Designing a nanobody against a bacterial cupin protein

The target is a bacterial cupin type-2 domain-containing protein: MATAELVRWDTVPLETVNPMMQRRIITGELMTLARIWFKDGFLVPRHSHHNEQITQVVAGVMRFSFGADGADVRDVGPGEVVVIPANLPHEALCIGDVEEIDMWAPRRDDWLNKSDTYLRG

The starting binder is a nanobody (VHH): EVQLLESGGGEVQPGGSLRLSCAASGFTYNVLFESWYRQAPGKQREWVSTIVILDRTNYAESVKGRFTISRDNAKNTLYLQMSSLRAEDTAVYYCARFIVVPGSPDGYYVKNVWGQGTLVTVKP

Backbone model:
Amino acid sequence: MATAELVRWDTVPLETVNPMMQRRIITGELMTLARIWFKDGFLVPRHSHHNEQITQVVAGVMRFSFGADGADVRDVGPGEVVVIPANLPHEALCIGDVEEIDMWAPRRDDWLNKSDTYLRG
Amino acid sequence: EVQLLESGGGEVQPGGSLRLSCAASGFTYNVLFESWYRQAPGKQREWVSTIVILDRTNYAESVKGRFTISRDNAKNTLYLQMSSLRAEDTAVYYCARFIVVPGSPDGYYVKNVWGQGTLVTVKP
Repeated sequence: MATAELVRWDTVPLETVNPMMQRRIITGELMTLARIWFKDGFLVPRHSHHNEQITQVVAGVMRFSFGADGADVRDVGPGEVVVIPANLPHEALCIGDVEEIDMWAPRRDDWLNKSDTYLRG
Repeated sequence: EVQLLESGGGEVQPGGSLRLSCAASGFTYNVLFESWYRQAPGKQREWVSTIVILDRTNYAESVKGRFTISRDNAKNTLYLQMSSLRAEDTAVYYCARFIVVPGSPDGYYVKNVWGQGTLVTVKP
């Protein structure tokens, strides 16, 4: 019998992925929801994933470069949301300290299994 | 592959200063940031400070205000200026580069490249 689960963010472990990046992750059966904090100047390296991604920037600015050649550049600031189609290559430069809320479907199994080598080192 | 060599360690009295250097040589991939870490005997390696390409700097709380990270691009050398040294700063200090390595045509992975370390001893 499936039941609703109430989760408080402050009970979710804070993971330091590298010195410039921290996250808290909630994973359902179908989706992943994360709060992510980046330090000014960090570059999320170019990558892609089969998950559709929706990113809301809460503080700071994320400069995304989309596509195979990176020519589609969009600055996403507080209160703005970007929808990233599945398998679209992207990278992102953090301008100022960034807080964002991200969601993916299907869920990020690579984050559950800690196989996200483009971030973890 | 890039090789990192730390220098500048030694013995110092409490309250003293030292400047550590980390010279890089050899082939290097794209560098996301450079860091100093330290490891006291019997303890886990601890992050100290990071500098990113645009010279933004970040420090562990325990060293903030006493240590300064900097970089000389012409000499391909990372520095850590340490002042107001305390006994708890005694450790082997390592520099590291966090680099992006091409994997597949559209894929990348990241890794740290580590130096061999330099010992800093702050006398009691």

The site includes target strand residues Asn18 and Gly41 to Leu43, with loop residues Pro19, Met20, Lys39, Asp40, Pro45, Arg46 and Thr117 to Gly121. The nanobody meets it mainly through its three binding loops, CDR1, CDR2 and CDR3. Numbering is sequential along each chain and follows no antibody scheme.

Every structure and outcome here is a computer prediction, not a measurement. Each variant is compared with the parent, meaning the best design so far, and all mutations are in the binder.

Variant 1. What happens when F33L in CDR1 is paired with R56Y in CDR2? Result: The pair underperforms the parent in silico by a wide margin. In the parent, binder Phe33 rests against target Asn18, Pro19, Met20 and Phe42, while binder Arg56 forms a salt bridge with target Asp40. The variant gives up that ring and that charge and has no reliable predicted pose, but this comparison cannot separate the two effects.

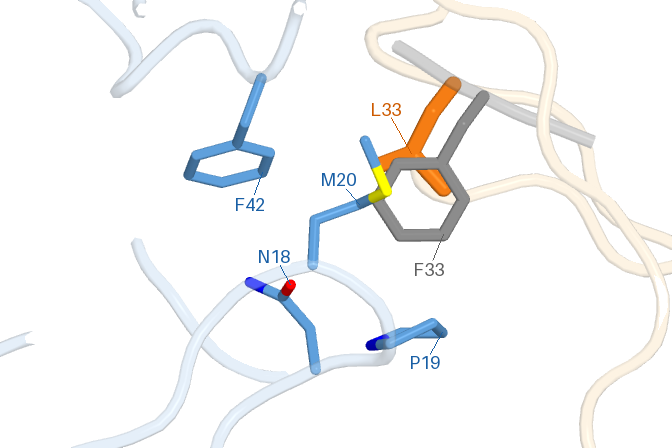
F33L is shown with target Asn18, Pro19, Met20 and Phe42, with the old side chain gray, the new one orange and target residues blue. Each close-up shows one of several predicted models, with close polar atoms joined by dashes; a bond that most other predictions lack is treated as absent in the text.

Variant 2. How does V110Y in CDR3 fare? Result: In silico, it greatly underperforms. Binder Val110 makes a backbone-to-backbone hydrogen bond with target Thr117 and lies against Tyr118, Leu119 and Arg120. With tyrosine, the binder cannot be placed with confidence. The large ring may not fit where the two backbones run so close.

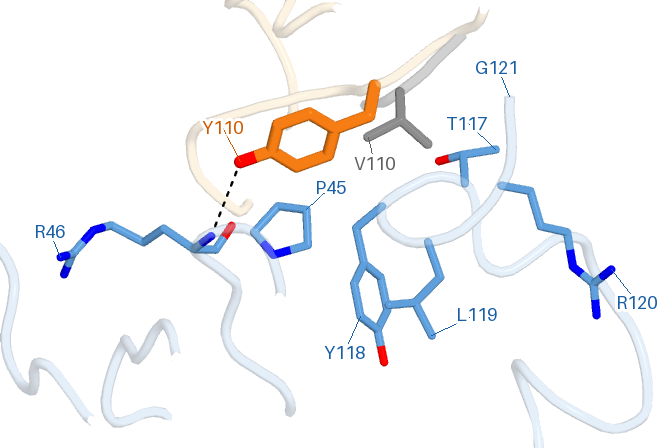
V110Y appears with target Pro45, Arg46 and Thr117 to Gly121.

Variant 3. What does N58D in CDR2 do? Result: It falls far below the parent in silico. Binder Asn58 touches target Lys39, so a negative charge might seem suitable, yet no dependable pose emerges. Repulsion from neighboring target Asp40, or the cost of partly burying a charge, could be responsible.

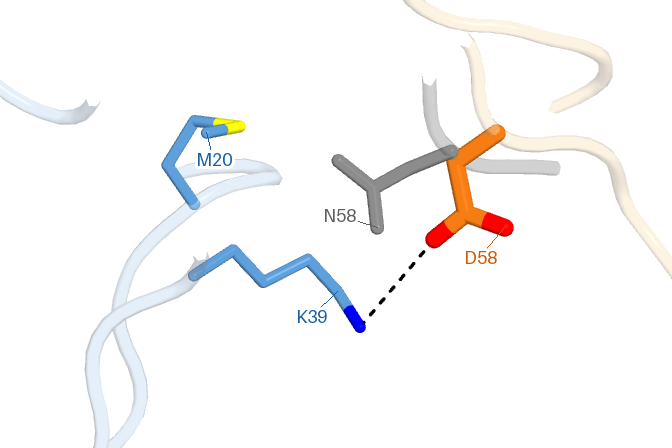
N58D is drawn beside target Met20 and Lys39.

Variant 4. What about R56Y alone? Result: This variant underperforms heavily in silico. Tyrosine cannot reproduce the salt bridge from binder Arg56 to target Asp40, a plausible cause, although the new pose is too uncertain to inspect. R56Y is thus enough for a large drop without F33L.

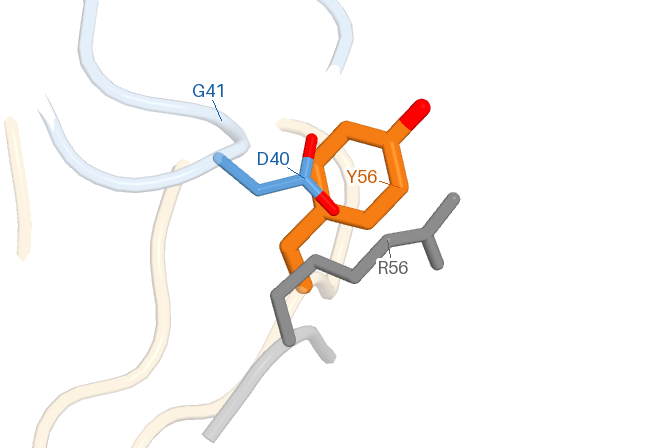
R56Y is shown with target Asp40 and Gly41.

Variant 5. How does the design respond to L32S in CDR1? Result: Its performance in silico drops steeply. Binder Leu32 sits against target Leu43 and Pro45, both nonpolar. Small, polar serine probably covers that patch poorly, though there is no trustworthy pose to confirm it.

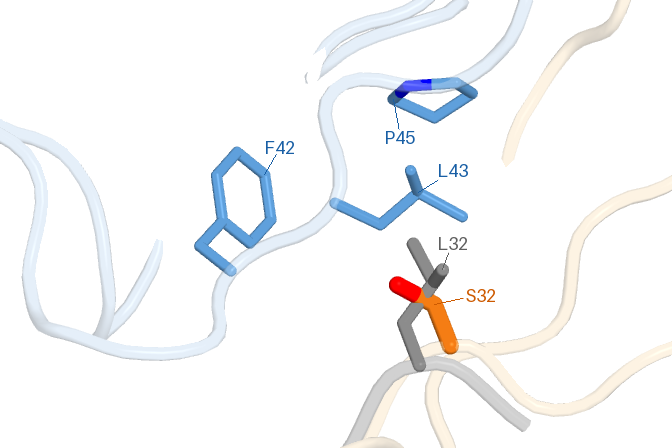
L32S appears with target Phe42, Leu43 and Pro45.

Variant 6. What is the effect of N30R in CDR1? Result: It outperforms the parent in silico. Binder Asn30 has no consistent contact with the target, whereas Arg30 forms a salt bridge with target Glu91. Arginine's length and positive charge apparently bring that acidic side chain within reach. N30R is carried forward.

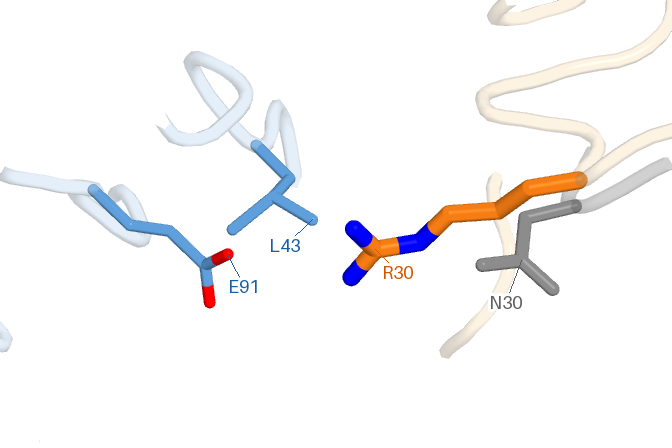
N30R is drawn with target Leu43 and Glu91.

Variant 7. How do L32W and the CDR3 mutation Y108M fare together? Result: They underperform sharply in silico. Binder Trp32 keeps target Leu43 and Pro45, adds Phe42 and hydrogen-bonds to the Leu43 backbone. Binder position 108 trades a glancing contact with target Tyr118 for a backbone hydrogen bond with Arg46. However, binder Arg30 loses its salt bridge, and binder Phe98 leaves target Asn18 and Gly121. These losses may outweigh the local gains, but neither mutation can be singled out.

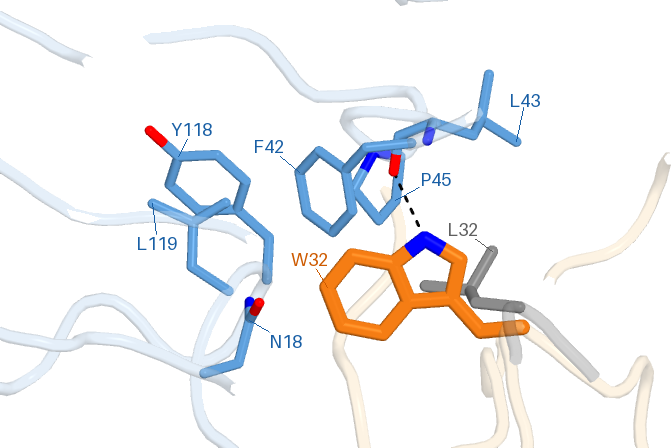
L32W is shown among target Asn18, Phe42, Leu43, Pro45, Tyr118 and Leu119.

Variant 8. What follows from F33W? Result: The variant lands far behind the parent in silico. Tryptophan keeps binder position 33 aromatic, but no convincing pose is predicted. The space that phenylalanine fills among target Asn18, Pro19, Met20 and Phe42 may be too tight for a double ring.

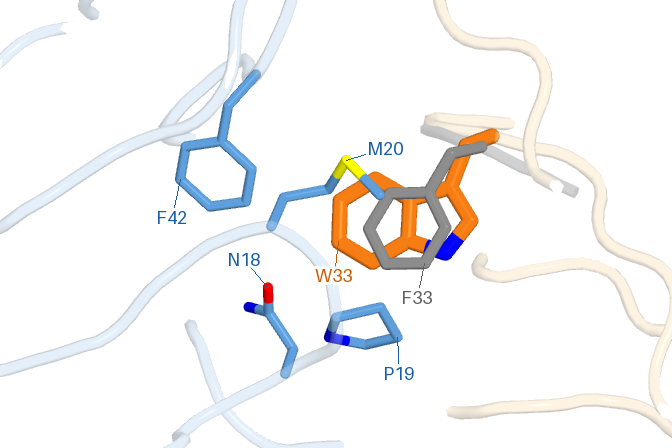
F33W appears with target Asn18, Pro19, Met20 and Phe42.

Variant 9. What if F33L is combined with Y108E? Result: The combination underperforms in silico. Binder Leu33 retains target Asn18, Met20 and Phe42 but loses Pro19. Binder Glu108 only grazes target Pro45, Arg46 and Tyr118, much as tyrosine grazed Tyr118, and a few contacts shift elsewhere. Thinner coverage of Pro19 could explain the decline, though the effect of Y108E is not isolated.

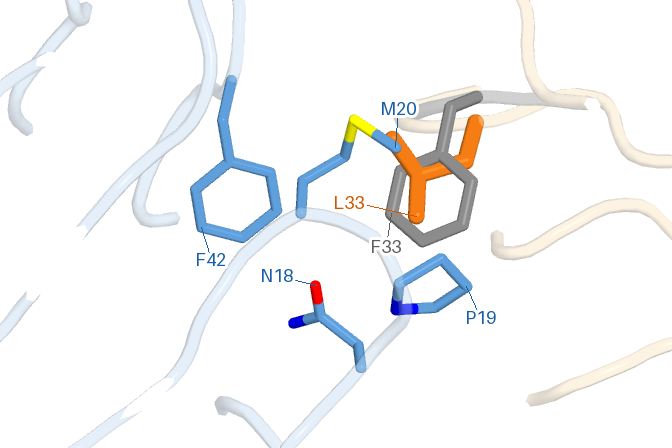
F33L is drawn against target Asn18, Pro19, Met20 and Phe42.

Variant 10. How does L32D compare with the parent? Result: It underperforms by a large margin in silico. Binder Asp32 touches target Phe42 and Leu43 but gives up Pro45, and binder Phe98 loses target Gly121. As with serine, a polar side chain seems poorly matched to this hydrophobic patch.

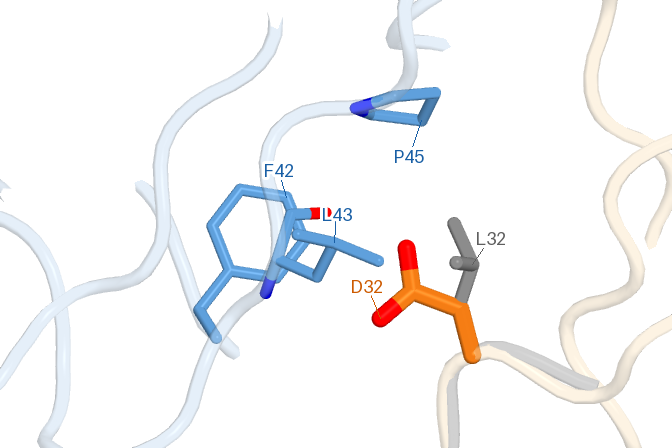
L32D is shown beside target Phe42, Leu43 and Pro45.

Variant 11. What does N58H do? Result: In silico, this variant outperforms the parent. Where binder Asn58 touches only target Lys39, His58 lies against Met20, Lys39 and Asp40 and hydrogen-bonds to the Asp40 backbone. Its compact ring seems to offer both surface and a polar partner, without aspartate's negative charge. N58H joins N30R in the parent.

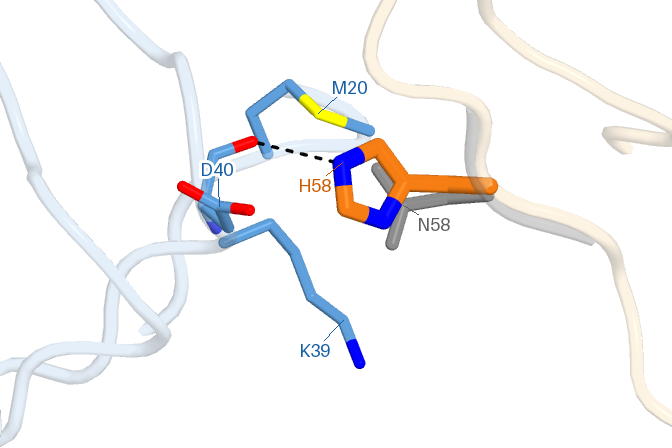
N58H appears with target Met20, Lys39 and Asp40.

Variant 12. What happens with P105S in CDR3? Result: It roughly matches the parent in silico. Neither proline nor serine at binder position 105 keeps up a contact with the target, and proline's rigidity appears to matter little here. The mutation is not kept.

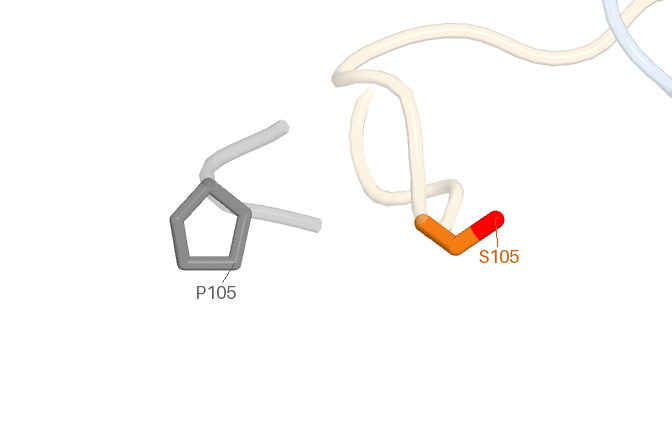
P105S is shown with the old binder laid onto the new pose and no target residue near enough to draw.

Variant 13. How does L54F in CDR2 fare? Result: Variant and parent are about level in silico. Binder Leu54 has no persistent target contact, and Phe54 merely brushes target Leu93, probably too lightly to matter. The parent keeps leucine.

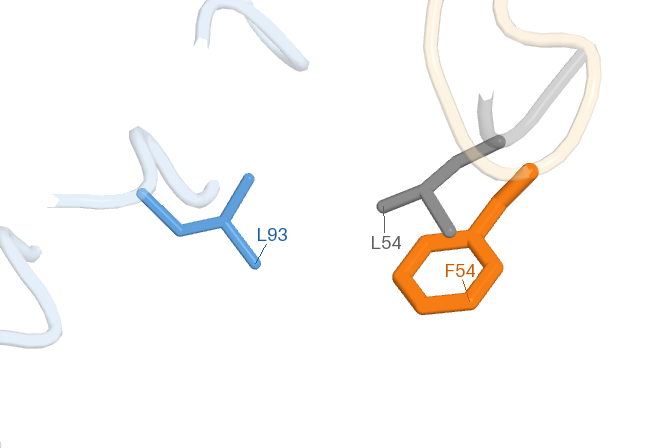
L54F is drawn with target Leu93.

Variant 14. What comes of V52A in CDR2 with Y109E in CDR3? Result: Together they outperform the parent in silico. Binder position 52 still touches target Gly41, and position 109 still touches target Thr117. The gains lie nearby: binder Ile53 and Arg56 now contact Gly41, with Ile53 also making a backbone-to-backbone hydrogen bond to it. The smaller alanine may let CDR2 settle closer, but neither mutation is tested alone. Both are carried forward.

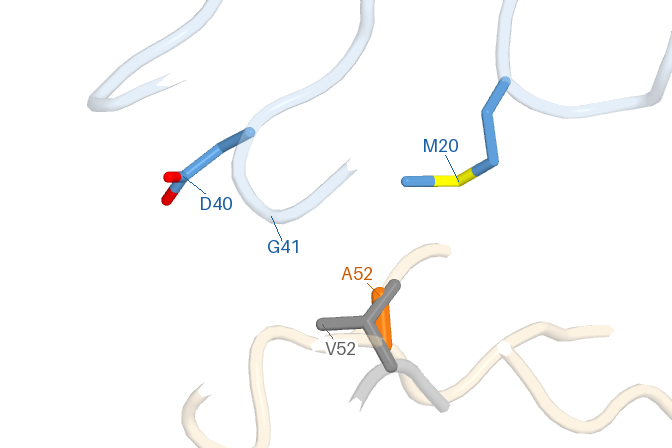
V52A appears with target Met20, Asp40 and Gly41.

Variant 15. What is the effect of R56L? Result: It underperforms the parent in silico. Binder Leu56 still touches target Asp40 but loses the salt bridge and the Gly41 contact. Binder Ile53 also loses its backbone hydrogen bond, and binder His58 parts from target Met20. Alongside R56Y, this suggests that a positive charge matters opposite Asp40.

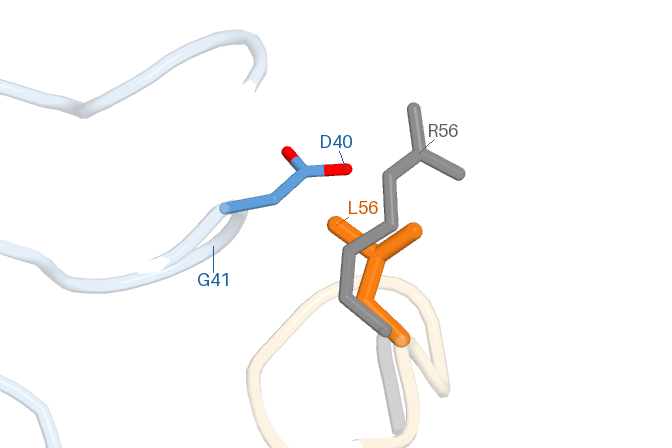
R56L is shown beside target Asp40 and Gly41.

Variant 16. How does the design respond to H58Y? Result: It underperforms severely in silico. Binder Tyr58 keeps target Met20, Lys39 and the hydrogen bond to the Asp40 backbone, but no longer nestles against Asp40. Binder Ala52 loses target Gly41, and binder Ile53 loses its hydrogen bond and its contact with target Leu93, although binder Phe98 gains target Arg120. The larger ring may push CDR2 out of place.

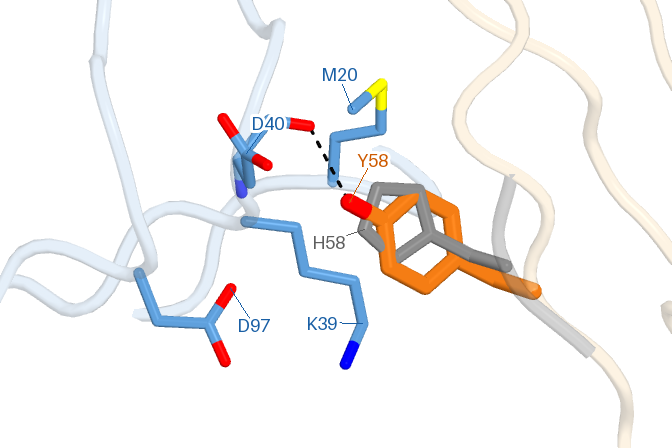
H58Y is drawn with target Met20, Lys39, Asp40 and Asp97.

The best design overall is variant 14, which carries N30R, V52A, N58H and Y109E. It far outperforms the starting nanobody in silico, and its interface is predicted with confidence.

Its sequence is: EVQLLESGGGEVQPGGSLRLSCAASGFTYRVLFESWYRQAPGKQREWVSTIAILDRTHYAESVKGRFTISRDNAKNTLYLQMSSLRAEDTAVYYCARFIVVPGSPDGYEVKNVWGQGTLVTVKP

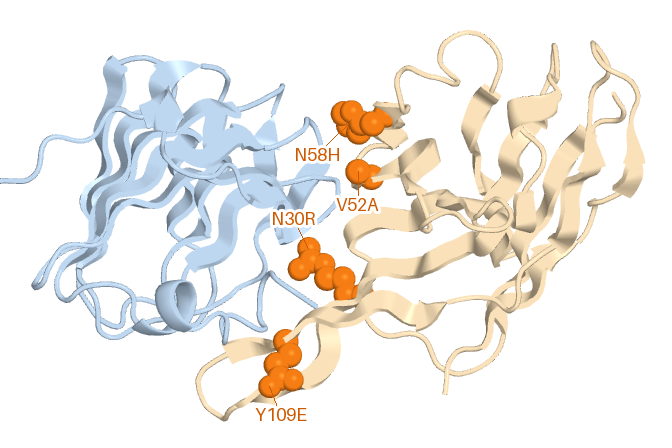
The whole final complex is shown with the target pale blue, the binder pale orange and side chains that differ from the start as orange spheres.

What does this target want from a binder? In CDR1, the predictions favor Arg30 opposite target Glu91, hydrophobic Leu32 on target Leu43 and Pro45, and the single ring of Phe33 against target Asn18, Pro19, Met20 and Phe42. In CDR2, they favor positively charged Arg56 and compact, polar His58 around target Asp40, with the Ile53 backbone bonded to target Gly41. Binder Ala52 and Glu109 are supported only as a pair. In CDR3, small, nonpolar Val110 suits the target stretch from Thr117 to Arg120. Binder Trp47, Thr50 and Phe98 also make contact but are untested.

The predictions disfavor small polar or acidic residues at binder position 32, loss of the charge at 56, aspartate at 58, and bulkier rings at 33, 58 or 110. The mutations tried at peripheral positions 54 and 105 change little. Extra contacts at a mutated residue are best judged together with what the rest of the interface loses.